Mutations in a minibinder against a DUF1801 domain-containing protein

The target was a DUF1801 domain-containing protein from Microbacteriaceae.

Target sequence: MAKPVDVSGTLDELDHPLRADIDEVRALVMGINPDISEQWKWNAPTFSYGGDYLFTFHLRPTDYLHLVVHHPDAPSVASELLEGDYKDGRRMIFLRGHDDVQARRDELERVIRELVRRTRER

Starting minibinder: GPLTLEEQVARFERLMEEAERTGNVKDFFDALLLSGPIEVHRRLEPMVDALAERQRARKRAAAR

All structures and binding outcomes described here were predicted by computation rather than measured.

The first trial, L32F+L33K, gave a large predicted loss. In the binder's second helix, L32 had rested against target W42, and L33 against target T56, H58 and V68. The variant could not be placed reliably. Burying a charged lysine at a largely nonpolar contact was probably costly, although the bulkier phenylalanine may have contributed.

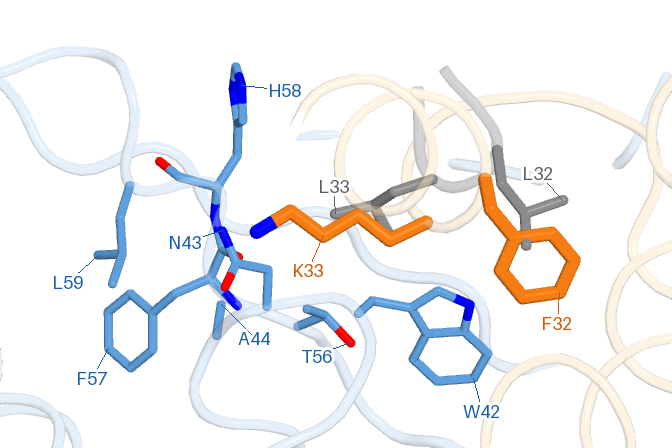
L32F+L33K laid onto the parent's pose near target W42, T56 and H58, with old side chains gray, new ones orange and target residues blue. Throughout, dashed lines are the polar contacts of just the one model drawn; the description keeps to bonds found in a majority of the models.

D49H reduced predicted binding. D49, in the binder's third helix, had formed a salt bridge with target K41. The variant's position was uncertain, but a mostly neutral histidine cannot supply that charge pairing, which suggests that the acid mattered.

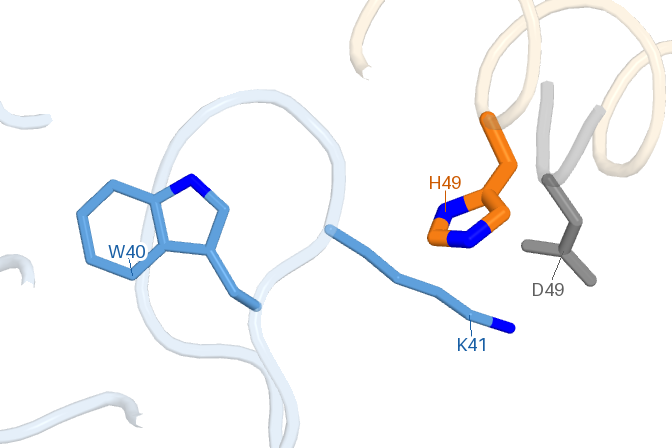
D49H beside target W40 and K41.

D27W+R56L also scored below the parent. The binder's D27 had paired with target R60, and its R56 had lain against target V5. No dependable complex emerged. Removing the salt bridge was a plausible cause, but the two mutations were not separated.

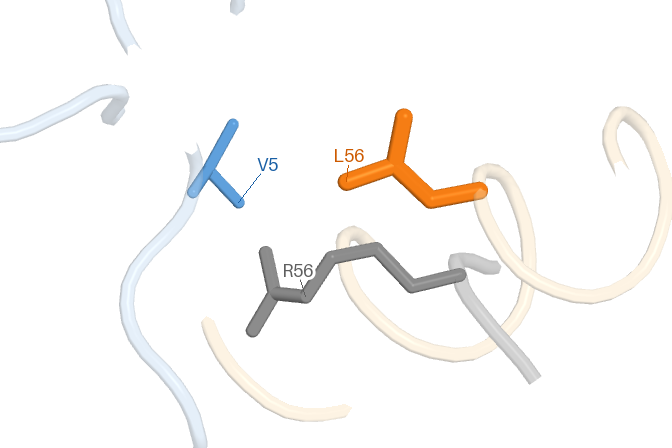
R56L beside target V5.

With L34F, computed binding went down. The binder's L34 had contacted target H58 and made a backbone hydrogen bond to target R90. The variant's arrangement was unresolved; a rigid aromatic ring may have been too bulky to preserve this fit.

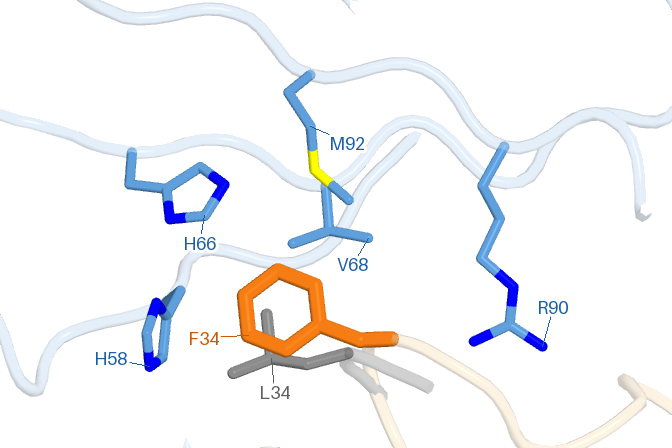
L34F among target H58, H66, V68 and R90.

L33H was predicted to impair binding. It replaced the leucine seated on target T56, H58 and V68 with a flat, polar ring, and left the docking uncertain. As a single mutation, it suggested that this patch preferred the shape and nonpolar surface of leucine.

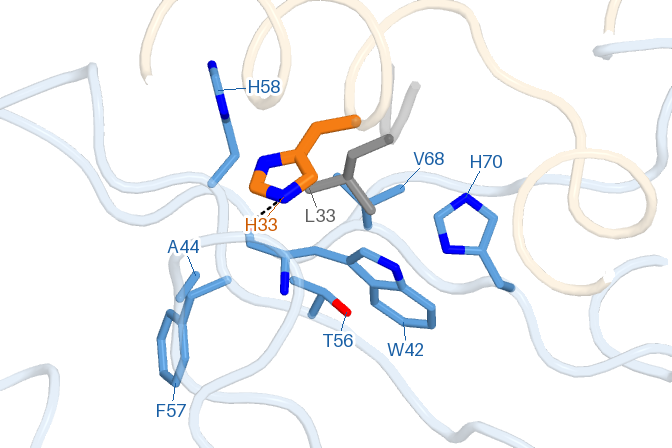
L33H near target T56, H58 and V68.

D27E+V48T produced a predicted gain and became the parent. The longer E27 kept the salt bridge to target R60, while T48, like the valine before it, only grazed target W42. Elsewhere, binder D30, R42 and E45 gained contact with target R60, Y53 and W42, respectively, and binder R42 lost its salt bridge to target D52. The benefit may have come from this small resettling, and could not be assigned to either mutation.

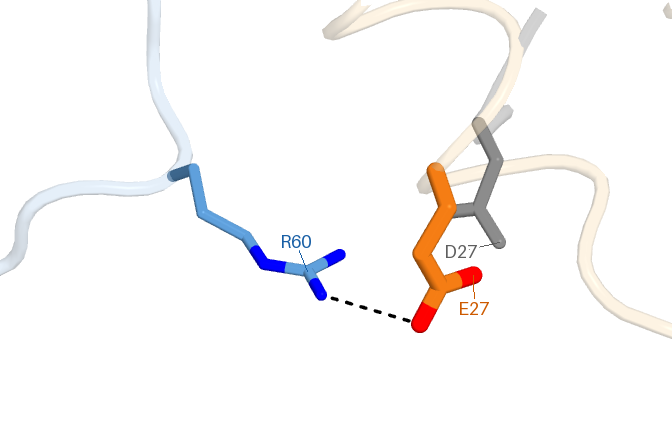
D27E beside target R60.

E45A+D49A sharply reduced predicted binding. Both binder acids had formed salt bridges with target K41, and E45 had also hydrogen-bonded to target Y53 and touched target W42. Alanines can make neither polar interaction, which probably explains why the variant found no well-defined position.

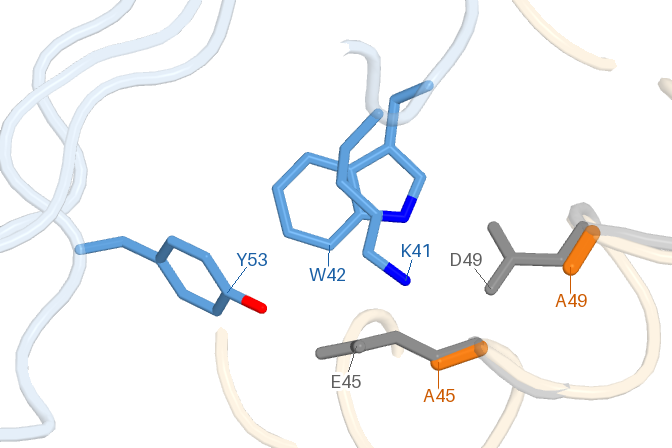
E45A+D49A laid onto the parent's pose near target K41, W42 and Y53.

G36Y scored far below the parent. The glycine, in the loop between the binder's second and third helices, had brushed target D88 and R90, and tyrosine only brushed D88. Farther away, binder E27 lost its salt bridge to target R60, and binder D30 lost some contact with the same arginine. The large ring may have disturbed the loop and shifted the preceding helix.

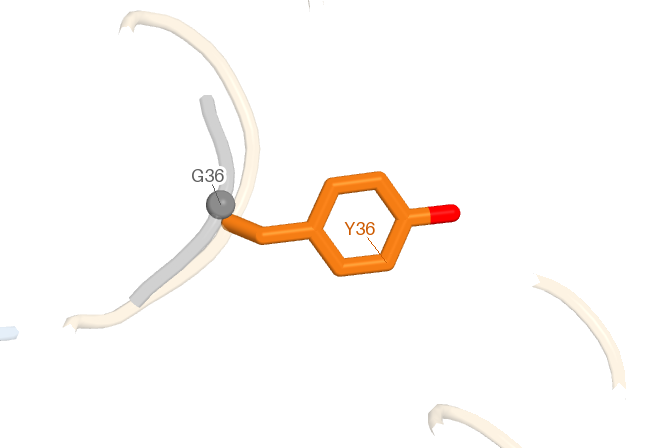
G36Y, with no target residue close enough to be drawn.

Computed binding went down with F29Q+D30S. In the binder, Q29 retained the phenylalanine's contacts with target W42 and N43, but S30 lost the aspartate's hydrogen bond to target H58 and salt bridge to target R60. Binder L33 also moved from target H58 toward W42. A new salt bridge between binder K59 and target E13 apparently did not make up for the missing acid, the missing aromatic ring, or both.

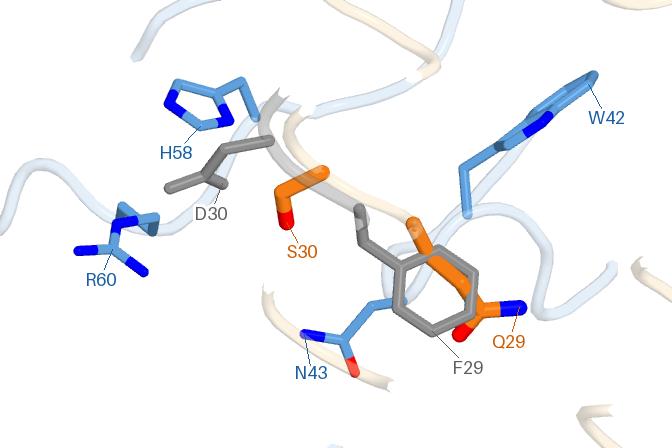
F29Q+D30S near target W42, N43, H58 and R60.

F29L+H41F brought a predicted loss. The binder's smaller L29 still met target W42 but no longer reached N43, whereas its F41 kept the histidine's contact with W42 and added target H70. Binder R42 traded target Y53 for D52, and binder D30 lost its hydrogen bond to target H58. Either mutation could have caused this less favorable seating.

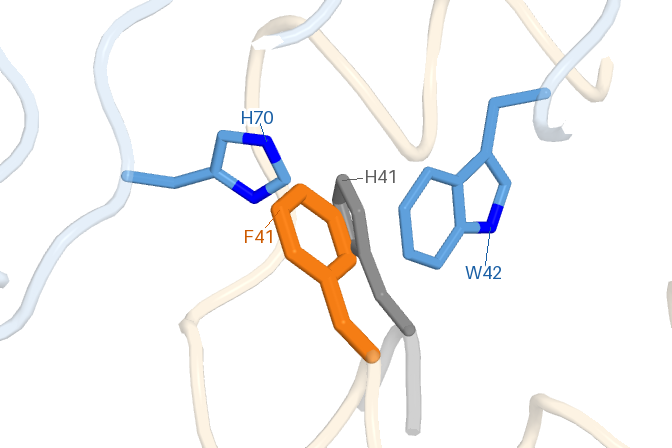
H41F beside target W42 and H70.

L33M+R42E was predicted to impair binding severely. Binder L33 had covered target T56, H58 and V68, while binder R42 had hydrogen-bonded to the backbone of target G51 and leaned on Y53. The variant had no reliable placement. Methionine may have fitted less snugly than leucine, and the reversed charge may have been repelled by nearby target D52.

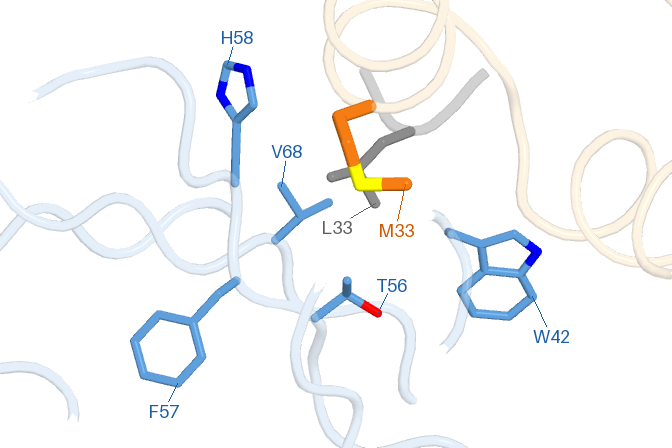
L33M near target T56, H58 and V68.

L51F improved predicted binding and was carried forward. Neither side chain at this position in the binder's third helix made steady contact with the target, and the only change was that binder E45 drew away from target W42. The contacts did not explain the gain, though better packing within the binder was possible.

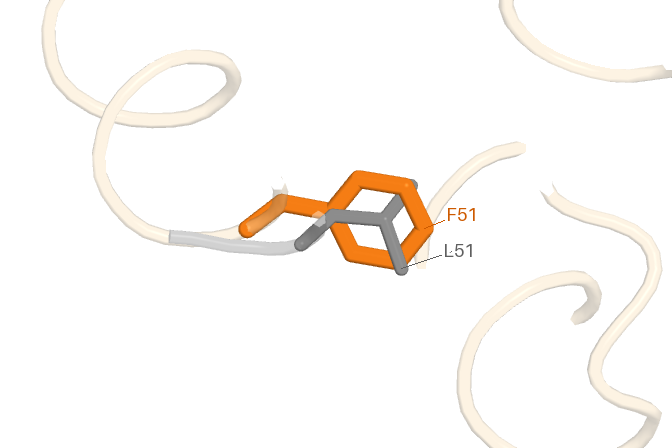
L51F, with no target residue close enough to be drawn.

E27D+G36A scored above the parent and replaced it. By then the binder's E27 only skimmed target R60, and the return to aspartate restored the salt bridge. In the loop, A36 lay lightly against target D88 and R90. The recovered charge pair could account for the gain, but so could a loop stiffened by alanine.

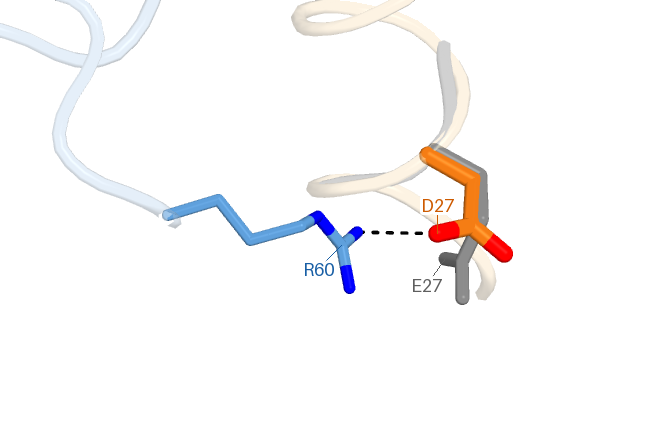
E27D beside target R60.

With A36V+H41L, computed binding went up, and both mutations were kept. Binder V36 remained at the fringe of target D88 and R90, and binder L41 took over the histidine's contact with target W42. Since no contacts were added, any explanation was tentative: leucine may have offered the tryptophan a better nonpolar partner, or valine may have suited the loop without the bulk of tyrosine.

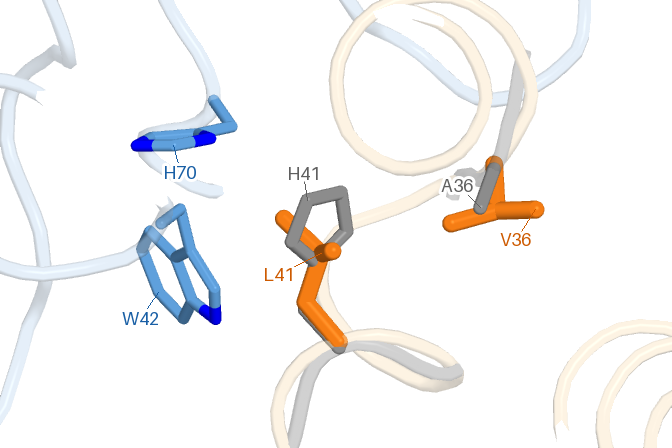
A36V+H41L, shown with target W42 and H70.

L34V+E45K caused a large predicted loss. Binder L34 had engaged target H58 and R90, and binder E45 had bonded to target K41 and Y53. The variant could not be docked with confidence. Lysine would put a positive charge opposite K41, while valine is shorter than leucine and less suited to a helix, so both may have done harm.

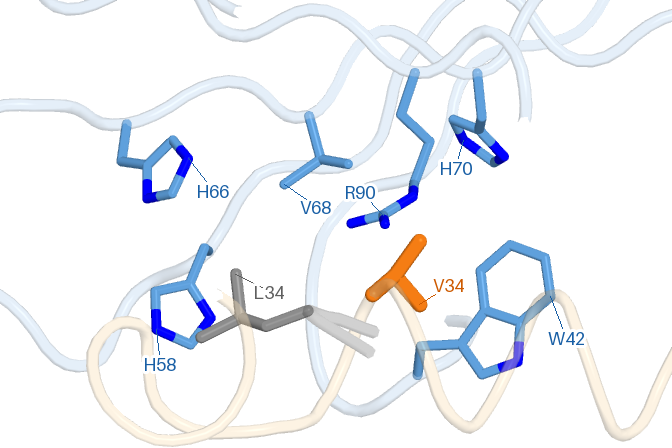
L34V near target H58, V68 and R90.

Predicted binding was reduced by S35A+E45A. Serine and alanine at binder position 35 both made only glancing contact with target R90. A45, however, gave up the salt bridge to target K41 and the hydrogen bond to target Y53. Although binder I38 gained contact with target W42, the loss of those polar interactions was the likelier influence on the outcome.

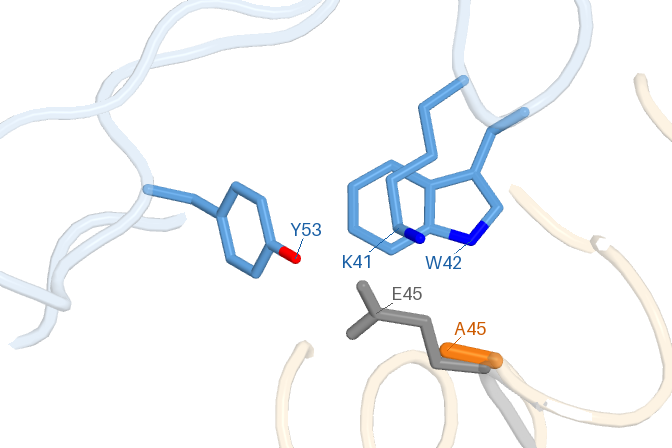
E45A near target K41, W42 and Y53.

P37K+I38L scored far below the parent. The binder's loop residue P37 had sat against target D88, and I38, at the start of the third helix, against target Y53 and H70. No trustworthy binding mode remained. Although lysine could in principle pair with D88, the proline's rigidity or the isoleucine's branching may have been needed to shape this turn.

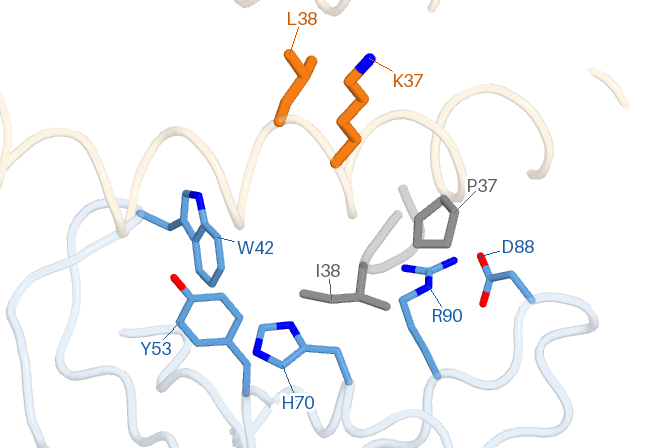
P37K+I38L laid onto the parent's pose near target Y53, H70 and D88.

The best design was therefore the one obtained in the fourteenth trial. It differed from the start by G36V+H41L+V48T+L51F, with D27 restored, and had greatly improved predicted binding and a confidently modelled interface.

Final minibinder: GPLTLEEQVARFERLMEEAERTGNVKDFFDALLLSVPIEVLRRLEPMTDAFAERQRARKRAAAR

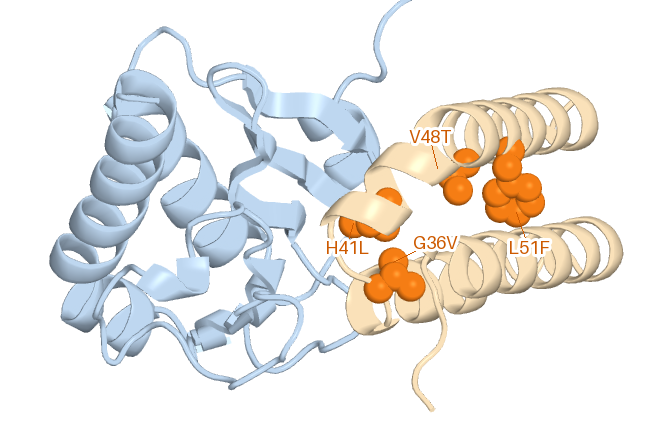
The final complex, with the target pale blue, the binder pale orange and side chains that differ from the start as orange spheres.

For this target, the predictions favor a nonpolar center flanked by acids. In the center, the binder's L33 covers target T56, H58 and V68, and its L34 meets H58 and R90; these leucines have the most direct support. Binder F29 and L41 lie against target W42, and P37 and I38 against target D88, Y53 and H70, although these positions were changed only in pairs. On one flank, binder D27 and D30 pair with target R60. On the other, binder E45 and D49 pair with target K41, and binder R42 joins E45 in contacting target Y53.

The predictions favor keeping these acids, the arginine and the proline-isoleucine turn, with a compact side chain such as alanine or valine at binder position 36. They disfavor neutralizing or reversing the charges opposite target K41 and R60, placing a polar residue at binder position 33, and introducing a bulky ring at 34 or 36. They also favor phenylalanine at binder position 51, a sign that residues outside the interface can affect computed binding.